# Shaping a nanobody against an OmpR family regulator

The target is a DNA-binding response regulator of the OmpR family, possibly just one domain of it.

Target sequence: MQDAPIILVIEDDRDLQMMVEDALRDGGYEPAIAGSGEEALTLLKAFRTKYSALVTDIRLLGRLDGWRVARGAREIDPSFPVLYITGGGGDEWPTRGVPDSVLLNKPFSPDELVAAVAKLLENAA

Starting nanobody: QLQLVESGGGLVQAGGSMRLSCAASRNIDDYIMGWHRQAPGKQRELVAKIGEFLISYADSVKGRFTISRDNTKNTVYLQMNSLKVEDTAVYYCAAENYVTGETYWGQGTQVTVSS

Predicted starting complex, target first:
Amino acid sequence: MQDAPIILVIEDDRDLQMMVEDALRDGGYEPAIAGSGEEALTLLKAFRTKYSALVTDIRLLGRLDGWRVARGAREIDPSFPVLYITGGGGDEWPTRGVPDSVLLNKPFSPDELVAAVAKLLENAA
Amino acid sequence: QLQLVESGGGLVQAGGSMRLSCAASRNIDDYIMGWHRQAPGKQRELVAKIGEFLISYADSVKGRFTISRDNTKNTVYLQMNSLKVEDTAVYYCAAENYVTGETYWGQGTQVTVSS
């Protein structure tokens, strides 16, 4: 019917990246990989309606961490759905996470990821 | 908690320029800063906003107004050039917290553009 919702993903760990891609596709979503927080924001600026949500690791190798990328996404779209993935630093989510964001702690199953994205997008309708 | 104080308003001839300043009582790093305006009998409207990554303008002011910020001085500015009578309004500084979504407002400064 409609094309699958496109989920913009920033994740530096290649094994986890592959699992996230597979899980999202199996869940009925289309993953789009950004190589950095900077690239993700460039894509969101250029294609304001293409992406349905951002999935970002909190710790990223580039200049921007997941906290700052999410803030940039909300500058572009104040209600843009954001899911944070964390192996550490989740304690800061109550004070650094953008409003109505979701946090997913590593390790997580493919089903947990899909459920979190579904919940996030359902609230955005 | 966050207090915003605008300055720089006044009377100016059409075609002229004016610079507004907004001093914040605390660090503004975690805020999207903006200018809004309200003309008599009209609703308050966004003029410009500036975050860490993006600057946005209302269509009516693009090319004429420039927003900027100096986080080391906790100050945001609005440079207004090629002013028109329709720019006459009370201009308000606003700060929106990235995390809580709370918005703080200044008291406003009058800008009057005469022909």

The site is mostly helical. It combines the target's hydrophobic Leu41, Leu64 and Ile76 with the charged Arg68, Arg71 and Glu75, and extends to the stretch from Thr95 to Pro99. Numbering runs sequentially along each chain, with no antibody scheme.

All structures and binding effects here are computed estimates that only experiments could confirm. Each candidate is built from, and compared with, the best design so far, called the reference.

## E52F + E96R

The binder's Glu52, in CDR2, forms a salt bridge with target Arg68, while Glu96 in CDR3 has no steady partner. What happens when both acids go?

Result: The candidate ranks far worse, with no reliable placement on the target. Losing the salt bridge may contribute, but neither swap is tested alone.

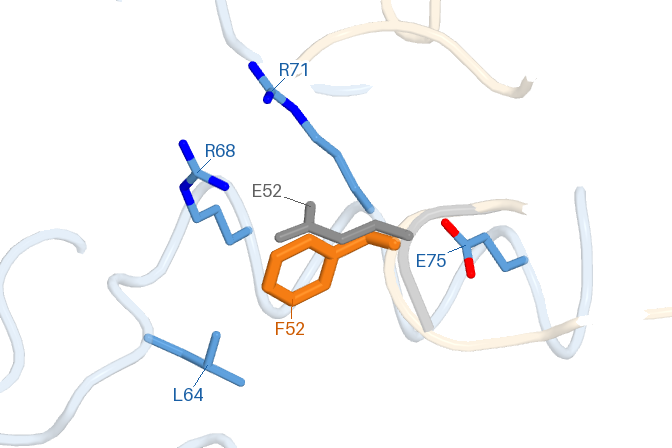
E52F near target Leu64, Arg68, Arg71 and Glu75, with the old side chain gray, the new one orange and target residues blue. Here and below, any dashes link polar atoms that lie close in one sampled model; only those that persist from model to model count as bonds in the text.

## G51P + E52D + L54P

In CDR2, Gly51 grazes target Glu75, and Glu52 and Leu54 make backbone hydrogen bonds to it. How does this loop take two prolines and a shorter acid?

Result: The combination is predicted to be very harmful, and no dependable pose emerges. Proline restricts the backbone and lacks an amide hydrogen, so it may disrupt those bonds.

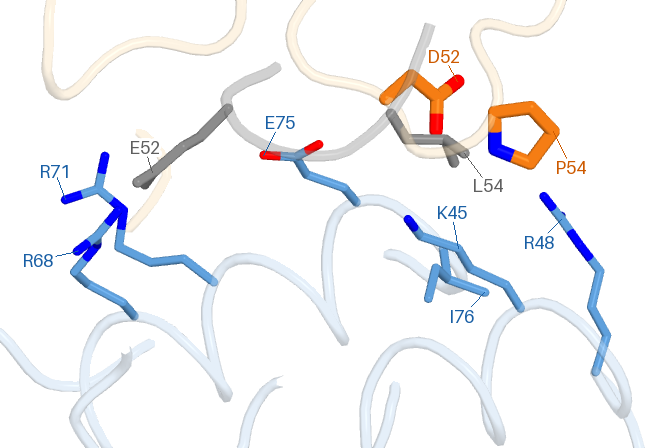
E52D and L54P overlaid on the reference pose, near target Lys45, Arg68, Glu75 and Ile76.

## F53V + L54G + T100V

The binder's Phe53 rests against target Leu41, Leu64, Arg68, Gly72 and Glu75. Leu54 meets target Glu75 and Ile76, and Thr100 in CDR3 brushes Pro99. What do these swaps do?

Result: This candidate ranks far worse and cannot be placed confidently. Valine and glycine probably leave too little side chain to cover the hydrophobic patch.

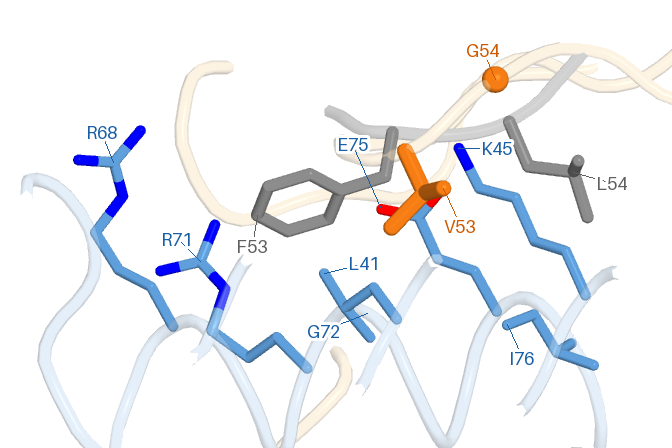
F53V and L54G overlaid on the reference pose, near target Leu41, Gly72, Glu75 and Ile76.

## Y98H + G101A

In CDR3, Tyr98 lies against target Arg71 and hydrogen-bonds to Glu75, while Gly101 skims target Pro99. How do a smaller ring and an added methyl fare?

Result: They are predicted to be very harmful, leaving the pose uncertain. Histidine may not reach as far as the tyrosine hydroxyl, though alanine could share the blame.

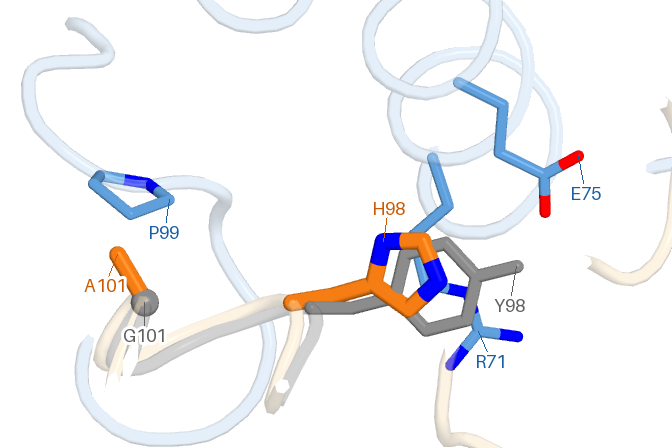
Y98H and G101A beside target Arg71, Glu75 and Pro99.

## D29K + D30N + E52L

In CDR1, Asp29 lightly touches target Arg71 and Asp30 forms a salt bridge with it. Glu52 pairs with target Arg68. What if all three acids are replaced?

Result: The design ranks far worse, without a convincing pose. Neither salt bridge can form, and the target's arginines may repel the new lysine.

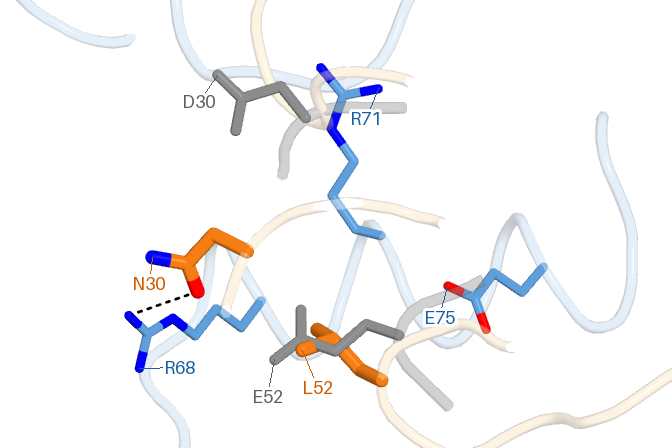
E52L and D30N beside target Arg68, Arg71 and Glu75.

## K49Y + F53I + T100V

The binder's Lys49 and Thr100 only graze target Glu75 and Pro99, respectively, whereas Phe53 covers the target's leucine patch. What follows when that ring becomes isoleucine alongside two peripheral swaps?

Result: The set is predicted to be very harmful, and no pose is trustworthy. Branched side chains may substitute poorly for Phe53, although both such candidates also carry T100V.

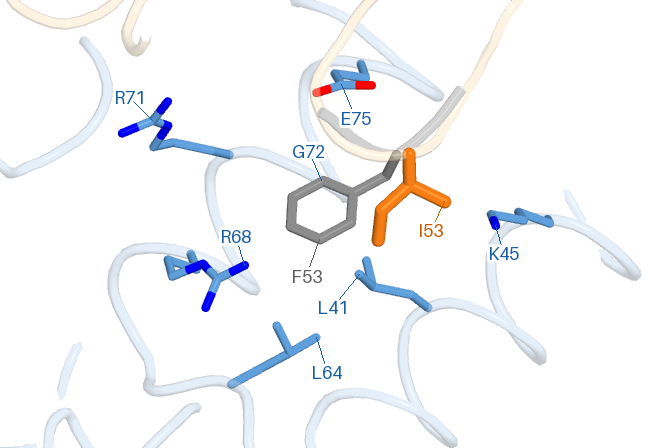
F53I overlaid on the reference pose, near target Leu41, Leu64, Arg68 and Gly72.

## D29E + I32V + E52F

In CDR1, Asp29 brushes target Arg71 and Ile32 leans on Glu75. In CDR2, Glu52 bridges to target Arg68. How do two conservative swaps combine with a new ring?

Result: The candidate ranks far worse. Its placement is unresolved, so contacts cannot tell us which swap is responsible.

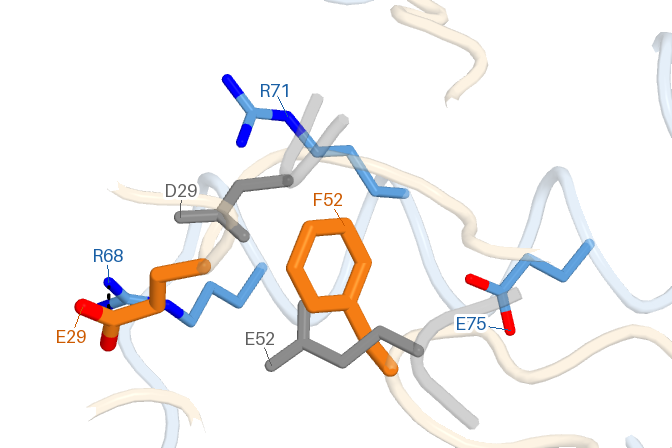
E52F and D29E beside target Arg68, Arg71 and Glu75.

## I55T + E96R

Neither Ile55 in CDR2 nor Glu96 in CDR3 touches the target steadily. Does changing them matter?

Result: The pair is predicted to be helpful, and this candidate becomes the reference. Thr55 still has no steady contact, and Arg96 only grazes target Arg74 and Pro78. These contacts do not explain the gain, which might come from loop shape or overall charge.

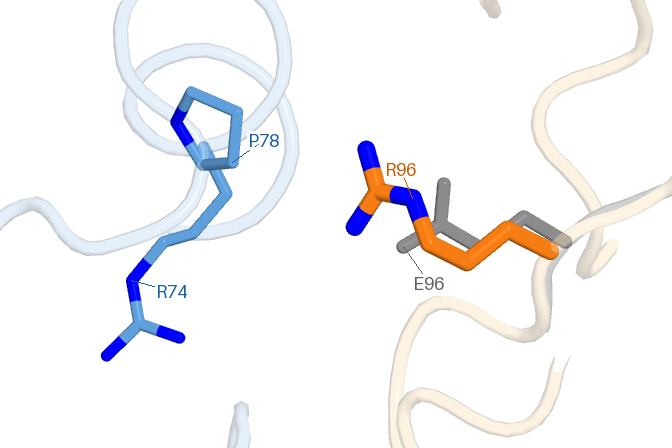
E96R beside target Arg74 and Pro78.

## G51H + F53K + V99L

The binder's Gly51 sits by target Glu75, Phe53 covers the leucine patch, and Val99 meets target Thr95 and Arg96. What comes of adding bulk and a positive charge?

Result: The design ranks far worse and adopts a different pose. His51 meets target Leu16 and Met19, Lys53 lies along target Pro107, Phe108 and Ser109, and Leu99 has no steady partner. Lysine probably suits the original hydrophobic patch poorly.

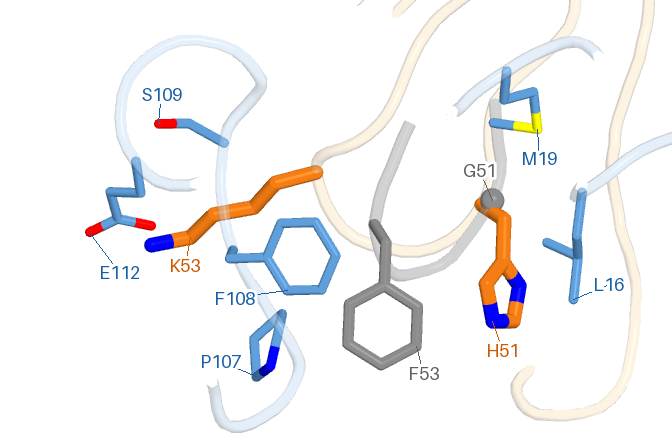
F53K and G51H with the two binders overlaid, near target Leu16, Met19, Pro107, Phe108 and Ser109.

## G51D + L54V + V99I

The binder's Gly51 grazes target Glu75, Leu54 now contacts target Lys45, Glu75 and Ile76, and Val99 rests on target Thr95 and Arg96. How do an acid and two reshaped hydrophobic side chains fare?

Result: They are predicted to be very harmful, with no reliable pose. Asp51 may repel target Glu75, and valine may lack the reach of Leu54.

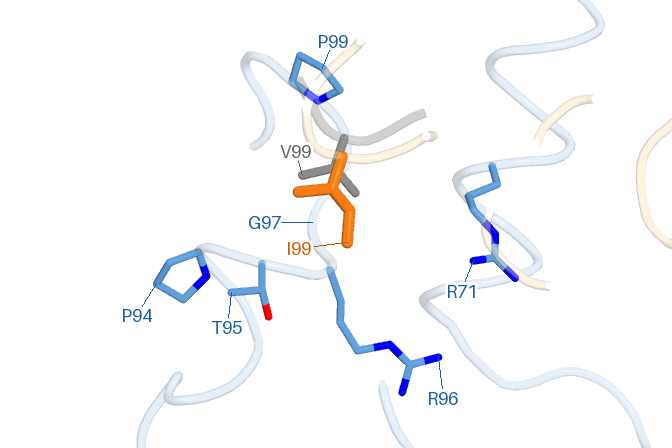
V99I beside target Thr95, Arg96, Gly97 and Pro99.

## E52F + Y98F

The binder's Glu52 pairs with target Arg68, and Tyr98 hydrogen-bonds to target Glu75. What if both become phenylalanine?

Result: This candidate ranks far worse and finds no clear placement. Giving up two polar interactions together is a plausible cause.

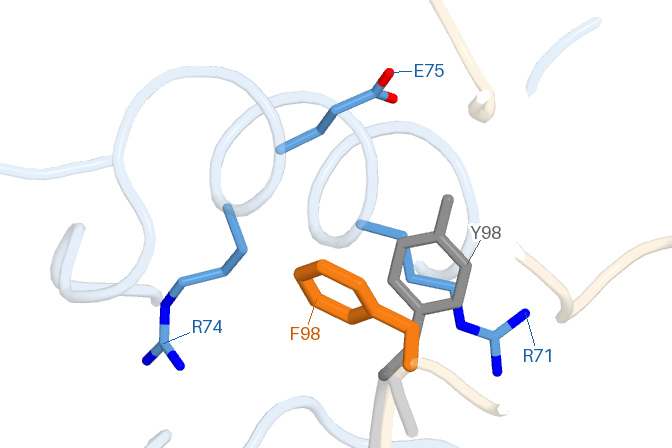
Y98F beside target Arg71, Arg74 and Glu75.

## E52F + S56D + G101L

In CDR2, Glu52 bridges to target Arg68 and Ser56 has no steady contact. In CDR3, Gly101 just reaches target Pro99. What does this combination do?

Result: It ranks better and becomes the reference. Phe52 nestles against target Leu41, Leu64, Arg68, Arg71 and Gly72, keeping the backbone hydrogen bond to Glu75. Leu101 presses on target Pro99, while Asp56 stays without a steady partner.

Elsewhere, Phe53 trades target Leu64 and Arg68 for Lys45 and Ile76, Val99 gains target Gly97, and Ile32 loses target Glu75. Broader hydrophobic packing probably outweighs the lost salt bridge. Because earlier candidates with E52F rank far worse, its value seems to depend on the accompanying swaps.

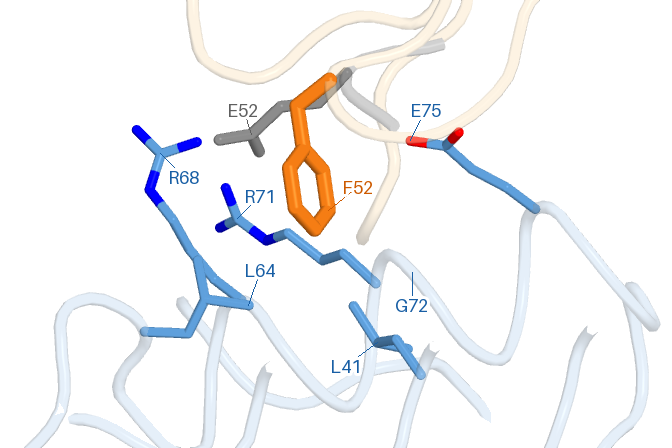
E52F among target Leu41, Leu64, Arg68, Arg71, Gly72 and Glu75.

## D29E + T55I + E102K

The binder's Asp29 now brushes target Arg68, while Thr55 and the CDR3 residue Glu102 lack steady contacts. What happens when these peripheral positions change?

Result: The swaps are predicted to be very harmful. Glu29 grazes target Arg71 instead, and Ile55 and Lys102 gain no steady partners, so the contacts leave the drop unexplained.

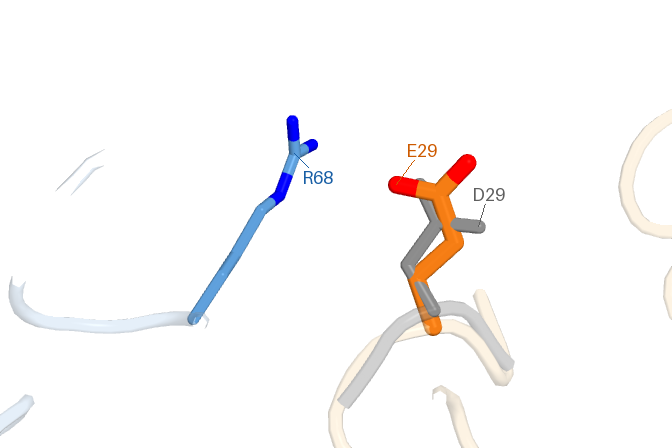
D29E beside target Arg68.

## D29E + N97D + Y98F

The binder's Asp29 skims target Arg68, Asn97 has no steady contact, and Tyr98 engages target Arg71 and Glu75. What is the effect of lengthening one acid, adding another and removing a hydroxyl?

Result: The candidate ranks far worse, with no dependable pose. Both candidates carrying Y98F fare badly, suggesting that the hydrogen bond to target Glu75 matters, though neither isolates it.

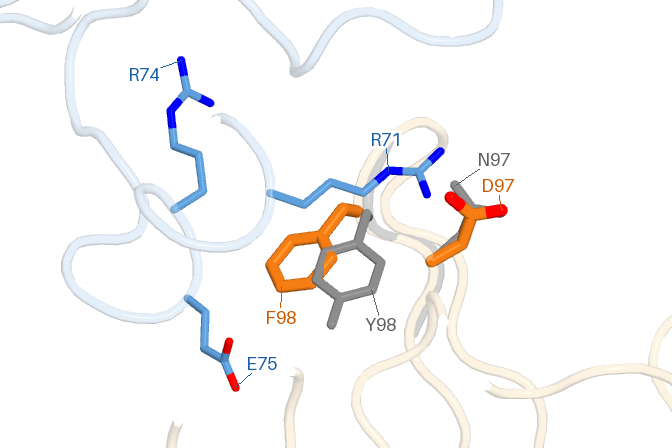
Y98F and N97D beside target Arg71, Arg74 and Glu75.

## D29W + G51K + L54E

The binder's Asp29 and Gly51 lightly touch target Arg68 and Glu75, respectively, and Leu54 lies against target Lys45, Glu75 and Ile76. How does the site respond to a large ring and two new charges?

Result: The set is predicted to be very harmful, and the pose is unresolved. Lys51 may crowd the loop, while Glu54 would bring charge against target Ile76 and the like-charged Glu75.

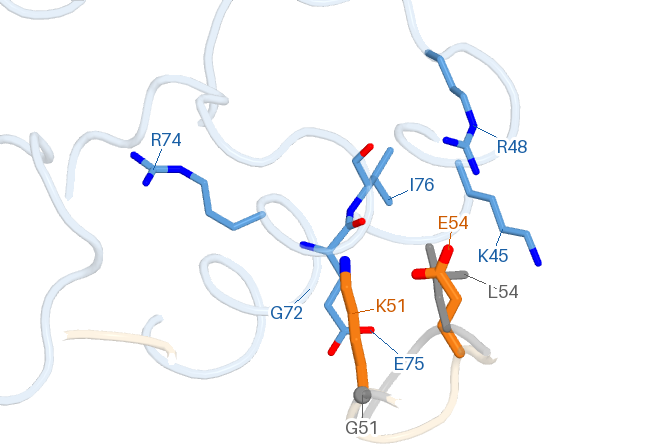
L54E and G51K overlaid on the reference pose, near target Lys45, Arg48, Glu75 and Ile76.

## D30S + G51K + F52R

The binder's Asp30 pairs with target Arg71, Gly51 borders target Glu75, and Phe52 lies among the target's leucines and arginines. How does a more positive binder fare?

Result: It ranks far worse and cannot be placed reliably. The salt bridge is removed, and target Arg68 and Arg71 probably repel Arg52.

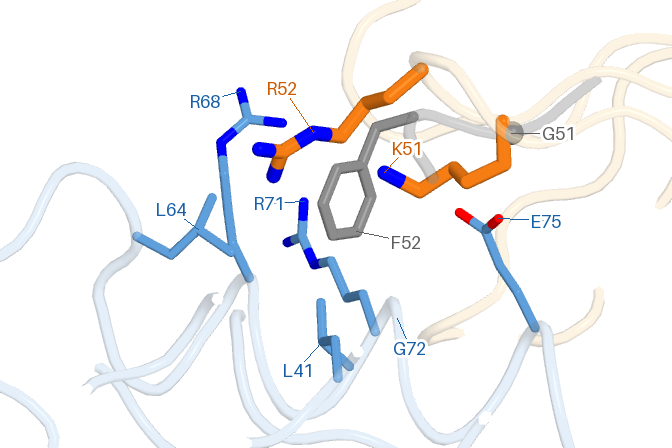
F52R and G51K overlaid on the reference pose, near target Leu41, Leu64, Arg68, Arg71 and Glu75.

## F52R + F53H + L101V

The binder's Phe52 and Phe53 cover the patch around target Leu41, and Leu101 rests on target Pro99. What follows from two polar replacements and a shorter hydrophobic side chain?

Result: The change is predicted to be very harmful, and the binder relocates. Arg52 and His53 both contact target Asp22, and they reach target Asp26 through a salt bridge and a hydrogen bond, respectively. Val101 has no steady contact. The more positive loop seems drawn to an acidic surface.

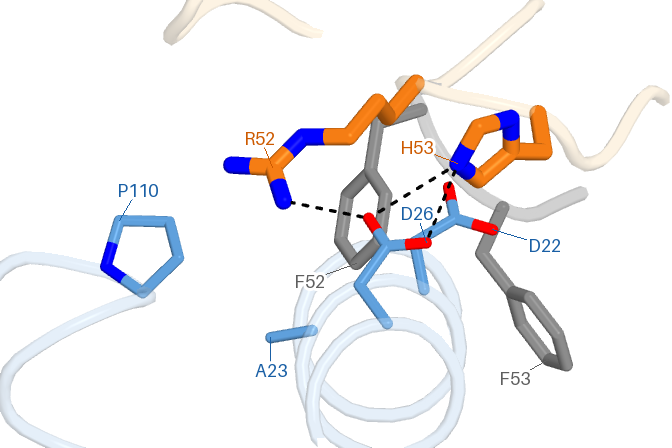
F52R and F53H with the two binders overlaid, near target Asp22, Ala23, Asp26 and Pro110.

## F52E + L101G

The binder's Phe52 contacts target Leu41, Leu64, Arg68, Arg71 and Gly72, and Leu101 covers target Pro99. What if both revert while Asp56 stays?

Result: The candidate ranks far worse. Glu52 regains its salt bridge with target Arg68, and Gly101 only grazes Pro99. Asp29 gains a backbone hydrogen bond to target Arg71, and Ile32 and Lys49 engage target Glu75. However, Phe53 loses target Lys45 and Ile76, and Val99 loses target Gly97. Asp56 alone thus seems insufficient: Phe52 and Leu101 matter as a pair, with their separate shares unknown.

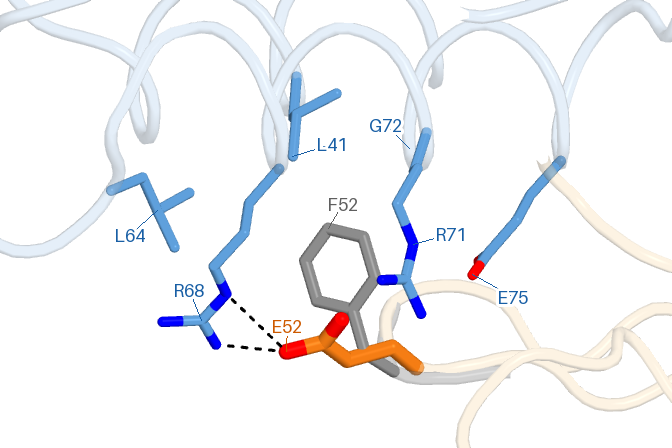
F52E among target Leu41, Leu64, Arg68, Arg71, Gly72 and Glu75.

## What this target wants

The best design carries E52F + I55T + S56D + E96R + G101L. It ranks far better than the start, and its interface is predicted with moderate confidence.

Final nanobody: QLQLVESGGGLVQAGGSMRLSCAASRNIDDYIMGWHRQAPGKQRELVAKIGFFLTDYADSVKGRFTISRDNTKNTVYLQMNSLKVEDTAVYYCAARNYVTLETYWGQGTQVTVSS

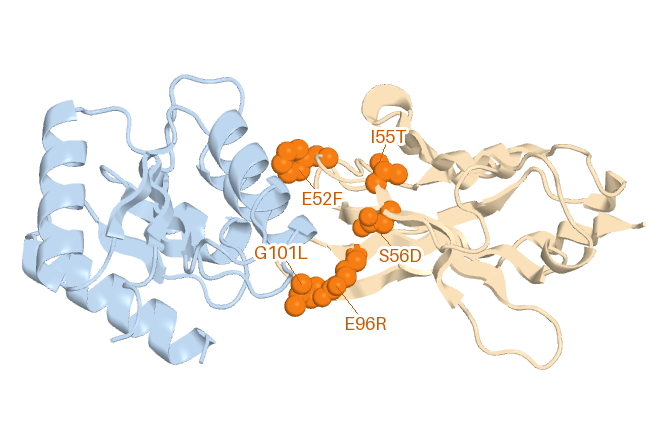
The final complex, with the target pale blue, the binder pale orange and side chains that differ from the start as orange spheres.

The predictions favor a hydrophobic CDR2. The binder's Phe52, Phe53 and Leu54 together cover target Leu41, Leu64 and Ile76, and each makes a backbone hydrogen bond to Glu75. Beside them, the favored polar anchors are an acid at binder position 30 for target Arg71 and a tyrosine at 98 for target Glu75. In CDR3, the aliphatic Val99 and Leu101 extend the packing to target Arg96, Gly97 and Pro99. Phe52 appears in a better-ranking design only alongside Asp56 and Leu101, so they are best kept together.

The predictions disfavor candidates that replace the binder's Gly51, put proline or arginine in the CDR2 contact stretch, shrink or charge positions 53 and 54, or remove the Tyr98 hydroxyl. Each of these lessons is inferred from combined swaps. Peripheral positions also deserve care, since changing them can shift the ranking sharply with little visible change at the interface.